Q: A phenylalanine stands out among smaller neighbours in one loop of the target, a calponin-homology (CH) domain-containing protein. The binder is a nanobody, numbered sequentially rather than by an antibody scheme.

Target: MEHRHKGFGFTAETKRAIDSKYDIESEREALEWIDAVLGGNSGLKGVTGKDNVQQALANGIILCNLMNAINPGAVKKVHPENANKFKHQENVHNFLVGSEAYGCHRGDIFQTVDLTEDRNMPAVIKGIHTLGRTAQKNNFSGPTIGPKVSTPNKREFSEEQMRHGRVHGI

Starting binder: EVQLVESGGGLVQPGGSLTLSCAASGSISGIIVMAWYRQAPGKKRELVAGINIYDYARYMDSVKGRFTISRDNAKNSVYLQMNSLRAEDTAVYYCAANKLATGAFDYWGQGTLVTVSS

Computed backbone of the complex, before any changes:
């Protein structure tokens, strides 16, 4: 088998440098948050390590579930697990579009290929943290992302929070 | 498999009120979000209101302040209280719920007709 050397050592060095930034603690915080938001039914329990997380998230289904759980209706169509790779890439793209529409800045999330082509998993984890912090800014009343996932007291909203149209249109 | 059954639709005068109900049954442990959609003749189906299991609700702009979505976890049901109804609220209203395997609203009820007319 012939090795391709185009972009050879330089590209591989860049990939190793990116991967070296992958932080297991940041991974744990992101996955626990996703699982908590999805009611403990995400399929992420016990998943750890860059390659395992990439495989678990690559079809975009869990991420689309997350986006719709935070912001009902944010992703209109999600392709199933048995769909082809291009449909799964569309899932990830639609998650990112939904995240941006929800208030995440483009520079603080990731690109589809970062996940689907395993180009930058640290950016994927950072993007999930960005979404979690954006949910807090938007007064999402569910679990909060952080060193330890928490359940805030979401049954008592301040008058300021109510004024912003969160929960209830009451 | 999840089944959603809507009820509460009917004919009401402008300014009137209705309460829609949607009961979920079957394999409901994976439902995190439920929503009401509506479709008027000749128009695309649109999200009216959604609520997650954390009681976070979202509304389309035209119904804010008039409609209230709520959830009763014990009955696995969601409700849409519709007040100050207008002619443009006339539509078939559909209950929807998420499907974790697909990541979107893939469970749908059959719909209940709401007609706002003098």
């Amino acid at each position: 088998m012939e090795h391709r050397h185009k972009g050879f050592g330089f590209t591989a060095e860049t990939k190793r440098a990116i991967d070296s930034k992958y932080d297991i603690e940041s991974e744990r915080e992101a996955l626990e948050w996703i699982d908590a938001v999805l009611g403990g039914n995400s399929g992420l329990k016990g998943v750890t390590g860059k390659d395992n997380v990439q495989q678990a998230l690559a079809n975009g289904i869990i991420l689309c579930n997350l986006m719709n759980a935070i912001n009902p209706g944010a992703v209109k169509k999600v392709h199933p697990e048995n769909a082809n790779k291009f449909k799964h890439q569309e899932n990830v793209h639609n998650f990112l579009v939904g995240s941006e529409a929800y208030g995440c800045h483009r520079g603080d999330i990731f690109q589809t290929v970062d996940l689907t082509e395993d180009r930058n998993m640290p950016a994927v984890i950072k993007g999930i943290h960005t979404l979690g912090r954006t949910a807090q800014k938007n007064n999402f009343s569910g679990p909060t992302i952080g060193p330890k996932v928490s359940t805030p007291n979401k049954r008592e909203f301040s008058e300021e929070q109510m004024r912003h149209g969160r929960v209830h249109g009451i | 498999e999840v089944q959603l059954v809507e009820s509460g639709g009917g004919l009401v005068q402008p300014g009137g009120s209705l309460t829609l109900s949607c009961a979920a049954s079957g394999s409901i442990s994976g439902i995190i979000v439920m929503a009401w959609y509506r479709q008027a003749p000749g128009k695309k189906r649109e999200l009216v209101a959604g609520i997650n299991i954390y009681d976070y609700a979202r509304y389309m702009d035209s119904v804010k302040g008039r409609f209230t979505i709520s959830r009763d976890n014990a009955k696995n049901s969601v409700y849409l209280q519709m007040n100050s109804l207008r002619a443009e609220d006339t539509a078939v209203y559909y209950c929807a719920a998420n499907k974790l395997a697909t990541g979107a609203f893939d469970y749908w009820g059959q719909g209940t007709l709401v007609t706002v007319s003098s």

What are the answers based on?

A: Both the structures and the effects of each replacement come from computation, not experiment. The starting binder has no reliable predicted position on the target, so its contacts are unknown.

Q: The first round changes binder isoleucine 51 to glutamate and tyrosine 56 to isoleucine in CDR2, plus asparagine 98 to threonine in CDR3. Is that predicted to strengthen or weaken binding?

A: Predicted to weaken it. The variant has no reliable position either, and the three effects cannot be separated. The starting binder remains the running best.

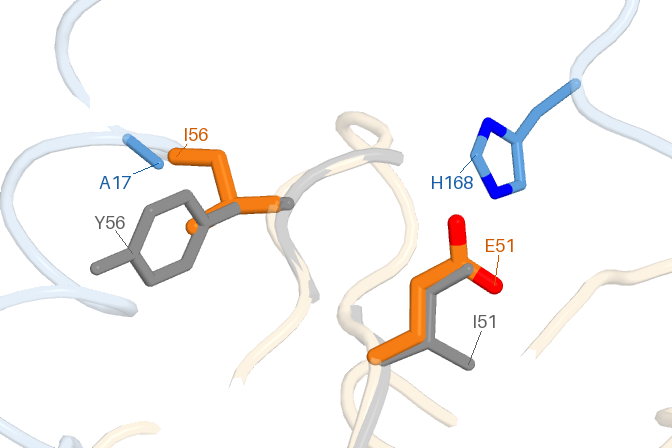
Binder tyrosine 56 to isoleucine and isoleucine 51 to glutamate, with the old binder overlaid on the new pose, old side chains gray, new ones orange, and target Ala17 and His168 blue. Here and below, any dashes link polar atoms that lie close in one sampled model; only those that persist from model to model count as bonds in the text.

Q: Say we change isoleucine 53 to arginine in CDR2. Gain, loss, or no real change?

A: A predicted loss. A long, positive side chain replaces a hydrophobic one, but no dependable contacts explain the result.

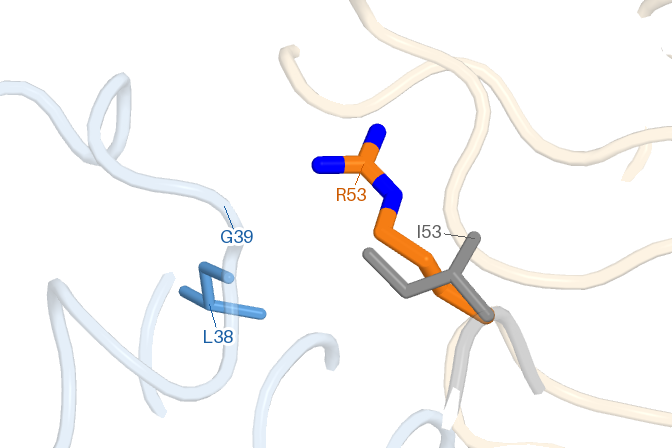
Binder isoleucine 53 to arginine, with target Leu38 and Gly39.

Q: Estimate whether tyrosine 54 to phenylalanine, also in CDR2, improves, impairs, or maintains binding.

A: It likely impairs predicted binding. The ring loses only its hydroxyl, and the binder's placement stays uncertain.

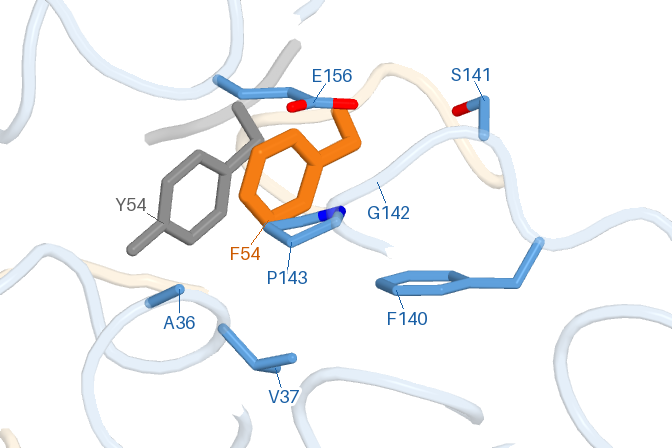
Binder tyrosine 54 to phenylalanine, with target Ala36, Val37 and Phe140 through Pro143.

Q: If leucine 100 to valine goes into CDR3, is the complex more or less stable?

A: Less stable, as modelled. Valine is shorter and branches nearer the backbone, but there is no trustworthy interface to show why that matters.

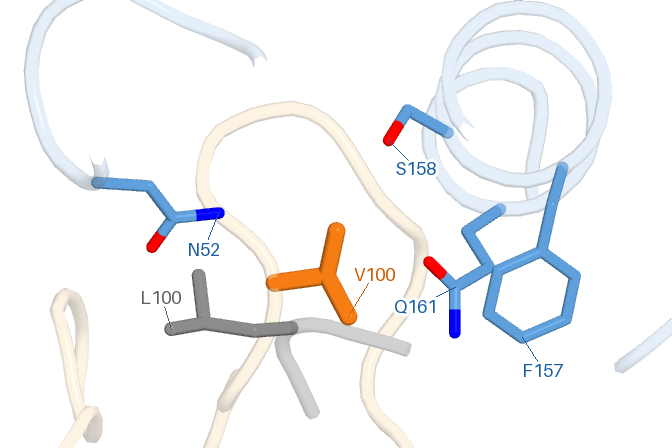
Binder leucine 100 to valine, with the old binder overlaid on the new pose and target Asn52, Phe157, Ser158 and Gln161.

Q: Take isoleucine 32 to aspartate in CDR1, with tyrosine 54 to arginine and tyrosine 59 to glutamate in CDR2. Is this variant going to bind worse?

A: Yes, it is expected to. Three uncharged side chains become charged, and the binder still finds no definite site.

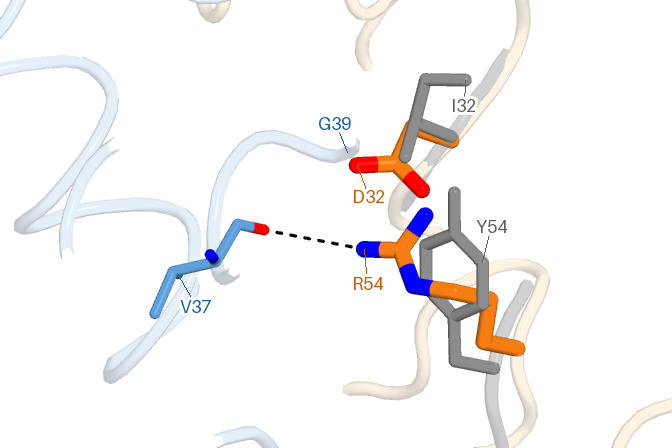
Binder tyrosine 54 to arginine and isoleucine 32 to aspartate, with the old binder overlaid on the new pose and target Val37 and Gly39.

Q: Should the CDR2 combination of isoleucine 51 to threonine, tyrosine 54 to leucine and tyrosine 59 to leucine be avoided?

A: Yes, predicted binding drops. Two aromatic rings go and a hydrophobic position turns polar, with no clear contacts to show which is responsible.

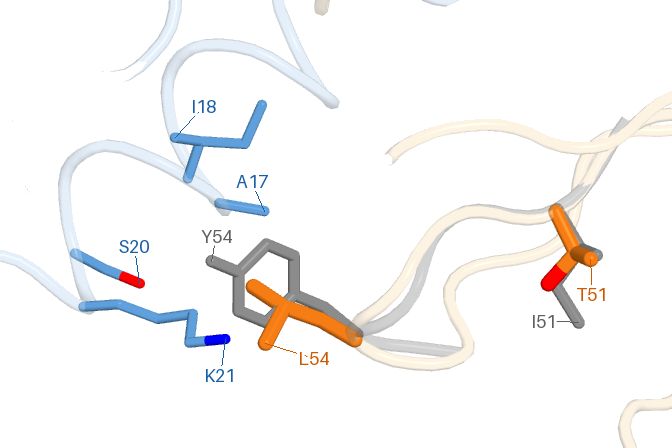
Binder tyrosine 54 to leucine and isoleucine 51 to threonine, with the old binder overlaid on the new pose and target Ala17, Ile18, Ser20 and Lys21.

Q: Is phenylalanine 105 to glutamine, in CDR3, predicted to strengthen or weaken binding?

A: Predicted to weaken it. Trading the ring for a polar amide leaves the docking unresolved.

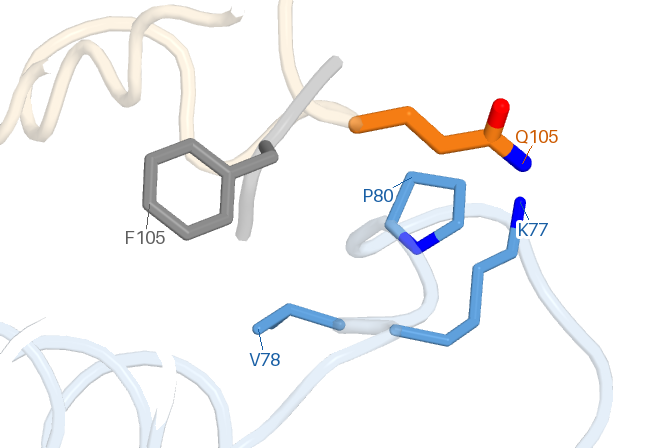
Binder phenylalanine 105 to glutamine, with the old binder overlaid on the new pose and target Lys77, Val78 and Pro80.

Q: Say we combine isoleucine 32 to tyrosine in CDR1 with threonine 102 to phenylalanine and phenylalanine 105 to methionine in CDR3. Gain, loss, or no real change?

A: A computed loss. The added aromatic bulk yields no convincing interface.

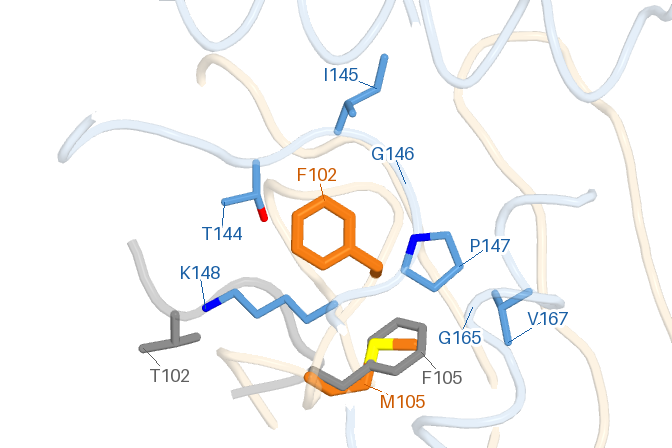
Binder threonine 102 to phenylalanine and phenylalanine 105 to methionine, with the old binder overlaid on the new pose and target Thr144 through Lys148.

Q: Estimate whether tyrosine 54 to glutamate in CDR2 improves, impairs, or maintains binding.

A: It likely impairs modelled binding. A negative charge replaces the ring, and where the binder sits remains in doubt.

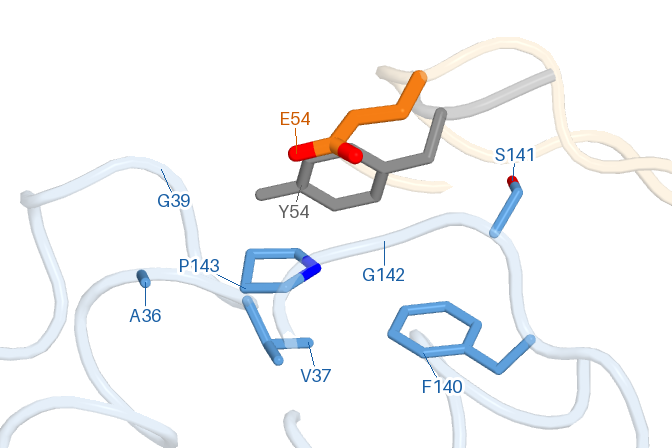
Binder tyrosine 54 to glutamate, with target Ala36, Val37, Gly39 and Phe140 through Pro143.

Q: If serine 29 to asparagine goes into CDR1, with tyrosine 54 to histidine and arginine 58 to tyrosine in CDR2, is the complex more or less stable?

A: Less stable in the prediction. With no settled placement, the cause stays open.

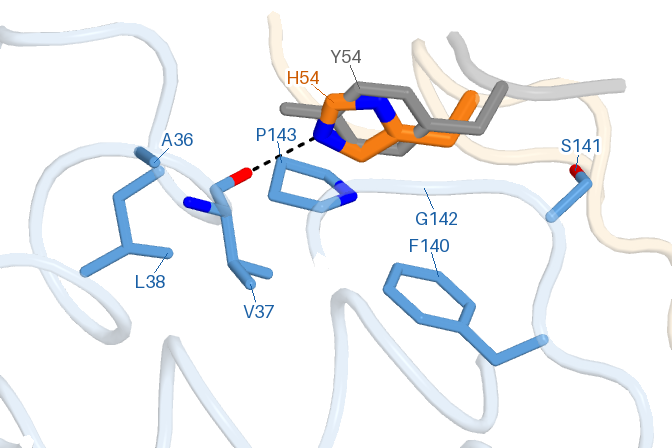
Binder tyrosine 54 to histidine, with target Ala36 through Leu38 and Phe140 through Pro143.

Q: Is the variant with alanine 57 to valine in CDR2 going to bind worse?

A: Yes, it is predicted to. The side chain grows, but no reliable contacts emerge. The running best is still the starting binder.

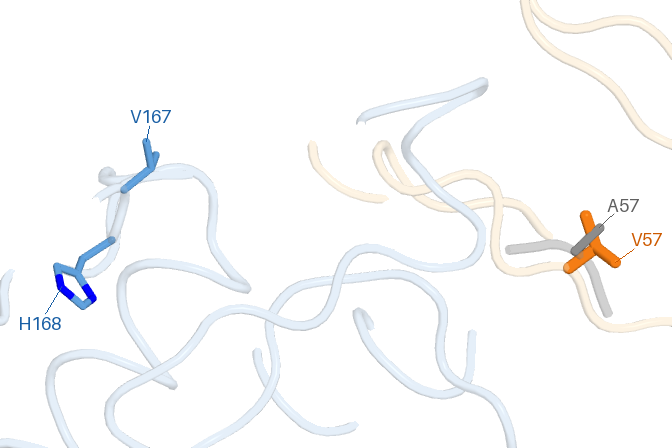
Binder alanine 57 to valine, with target Val167 and His168.

Q: Should alanine 104 to glycine, in CDR3, be avoided?

A: No, it boosts predicted binding and becomes the running best. The binder now takes a credible position, with its Gly104 just grazing target Asn65 and Val78. Such light contact hardly explains the gain. Glycine allows backbone angles that alanine disfavors, so it may let CDR3 fit the target, or the missing methyl may simply make room.

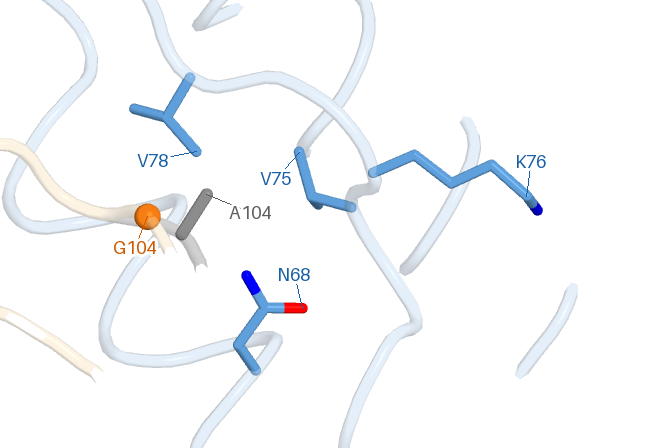
Binder alanine 104 to glycine, with target Asn68, Val75, Lys76 and Val78.

Q: Next is tyrosine 56 to asparagine in CDR2, where the tyrosine rests against target Ile70 and Pro72. Is it predicted to strengthen or weaken binding?

A: Predicted to strengthen it greatly, so it joins Gly104 in the running best. Binder Asn56 hydrogen-bonds to the backbone of target Asn139 and Ser141 and lies against Phe140, the target's loop phenylalanine. A short amide can both donate and accept hydrogen bonds, which probably suits this loop's backbone better than a bulky ring does. That appears to outweigh a lost bond between the backbone of binder Tyr54 and target Ser141.

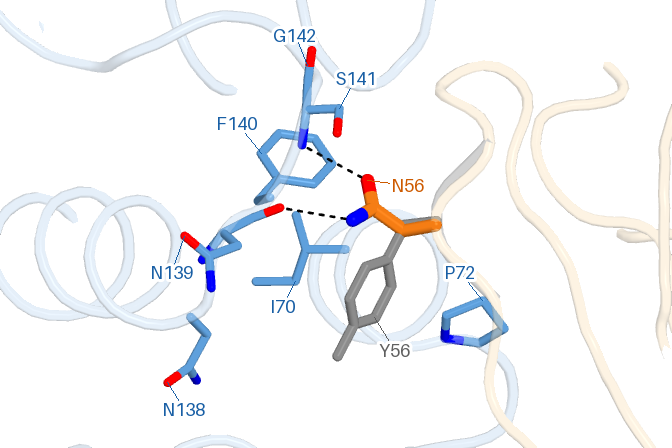
Binder tyrosine 56 to asparagine, with target Ile70, Pro72 and Asn138 through Gly142.

Q: This round combines tyrosine 54 to leucine and asparagine 56 to leucine in CDR2 with glycine 103 to asparagine in CDR3. What do the old residues touch?

A: Binder Tyr54 nestles against target Val37 and Phe140 through Pro143, and hydrogen-bonds to the backbone of target Ala36 and Val37 in a helix. Binder Asn56 holds the loop as described, while Gly103 skims target Ile61, Cys64, Asn65, Asn68 and Val78.

Q: Say we make all three. Gain, loss, or no real change?

A: A large predicted loss, so none is kept. The binder no longer has a reliable position. Leucine side chains cannot make those hydrogen bonds, and asparagine may crowd CDR3, but the blame cannot be assigned to any one replacement.

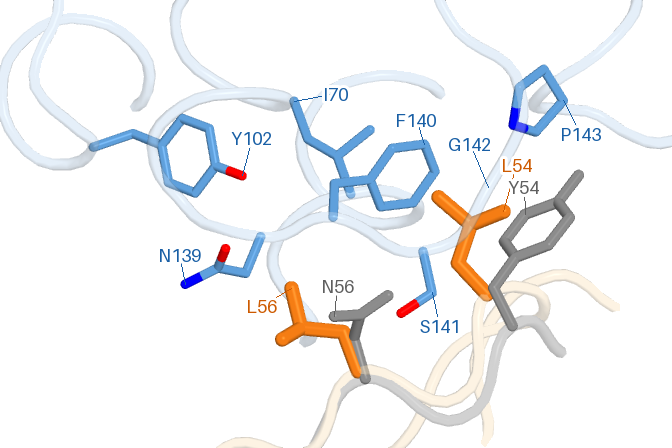
Binder tyrosine 54 to leucine and asparagine 56 to leucine, with the variant overlaid on the earlier pose and target Ile70, Tyr102 and Asn139 through Pro143.

Q: Binder Tyr54 therefore still touches both helix and loop. Estimate whether tyrosine 54 to phenylalanine improves, impairs, or maintains binding in this setting.

A: It likely impairs predicted binding, and the running best stands. Binder Phe54 keeps most of the packing, and its backbone and binder Asn56 each gain a hydrogen bond to target Ser141. The bonds to the backbone of target Ala36 and Val37 vanish with the hydroxyl, however, which probably costs more.

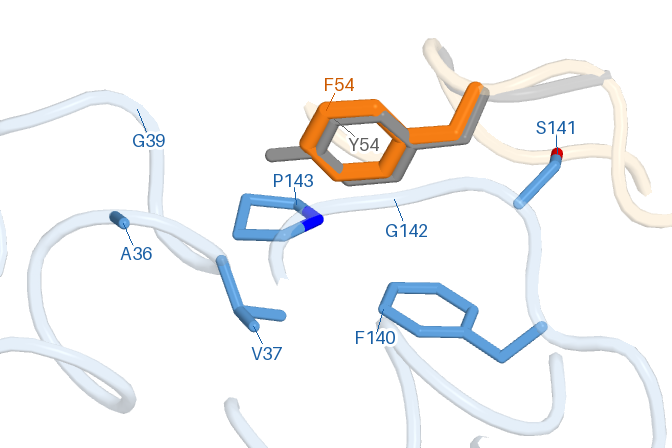
Binder tyrosine 54 to phenylalanine, with target Ala36, Val37, Gly39 and Phe140 through Pro143.

Q: Now take binder isoleucine 53 to arginine, tyrosine 54 to phenylalanine and leucine 100 to valine together. What do the old residues touch?

A: In CDR2, Ile53 has no consistent target contact, and Tyr54 bridges helix and loop as before. In CDR3, Leu100 leans on target Leu38, Asn41 and Asn65, and its backbone hydrogen-bonds to that Asn65.

Q: If all three go in, is the complex more or less stable?

A: More stable, as modelled, making this the running best. Binder Arg53 hydrogen-bonds to the backbone of target Ala36 and Val37, while Phe54 retains the ring's packing. Binder Val100 keeps the contact with target Leu38 and the backbone bond to target Asn65. Elsewhere, binder Ile32 shifts from target Ala69 to Asn65, and binder Val33 and Asn52 gain contact with target Asn68 and Pro72, respectively.

Arginine plausibly takes over the lost hydroxyl's job, as its side chain readily donates hydrogen bonds to backbone carbonyls. Its share cannot be separated from valine's, though. Each replacement alone lowers predicted binding in the starting binder, so their value seems to depend on the surrounding sequence.

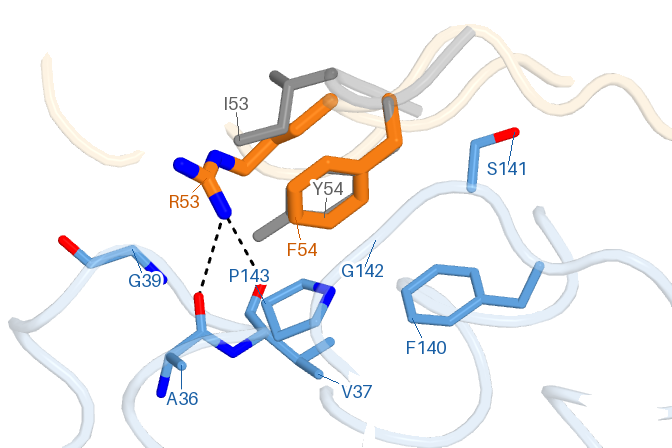
Binder tyrosine 54 to phenylalanine and isoleucine 53 to arginine, with target Ala36, Val37, Gly39 and Phe140 through Pro143.

Q: Consider asparagine 98 to leucine in CDR3, where the asparagine hydrogen-bonds to target Asn65 and Asn68. Is this variant going to bind worse?

A: Yes, it is expected to, so Asn98 stays. Binder Leu98 only rests against target Asn68. The backbone bond from binder Gly104 to target Asn65 also goes, as do the contacts just gained by binder Val33 and Asn52. Leucine is similar in size but cannot pair with the target's amides, which probably loosens the neighbouring interface too.

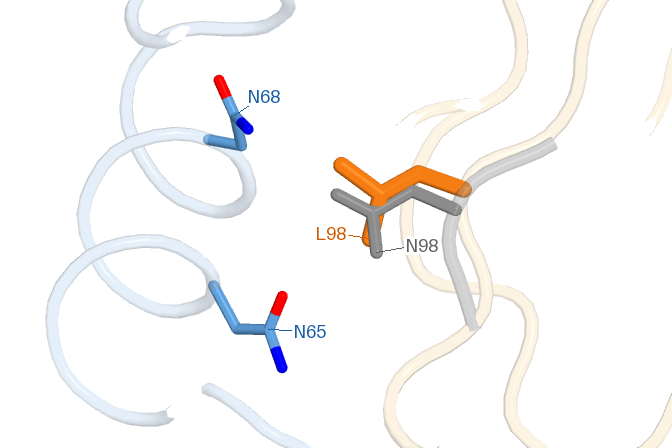
Binder asparagine 98 to leucine, with target Asn65 and Asn68.

Q: Which design is best overall?

A: The binder carrying alanine 104 to glycine, tyrosine 56 to asparagine, isoleucine 53 to arginine, tyrosine 54 to phenylalanine and leucine 100 to valine. Its predicted binding is far better than the starting binder's, and its interface is modelled with confidence.

Its sequence: EVQLVESGGGLVQPGGSLTLSCAASGSISGIIVMAWYRQAPGKKRELVAGINRFDNARYMDSVKGRFTISRDNAKNSVYLQMNSLRAEDTAVYYCAANKVATGGFDYWGQGTLVTVSS

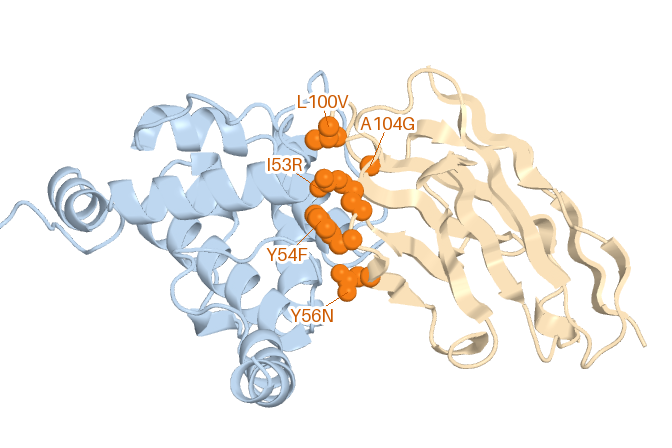
The whole final complex, with the target pale blue, the binder pale orange and the side chains that differ from the start as orange spheres.

Q: What does this target want from a binder?

A: The predictions favor a CDR2 that hydrogen-bonds to the target's backbone around a well-packed ring. That means a small amide at binder position 56 for the target's Phe140 loop, and an aromatic ring at 54 between that loop and target Val37. They also favor a donor for the backbone of target Ala36 and Val37, supplied by binder Tyr54 or by Arg53 beside Phe54.

In CDR3, they favor glycine at 104 and asparagine at 98, facing the helix that bears target Asn65 and Asn68. Hydrophobic side chains at binder positions 32 and 100 cover target Leu38. Binder Val33, Asn52, Arg58 and Phe105 add contacts between target Asn68 and Gly73, though their individual worth in this interface is untested.

The predictions argue against swapping the binder's hydrogen-bonding side chains for leucine, and against removing the hydroxyl at position 54 without another donor to take its place.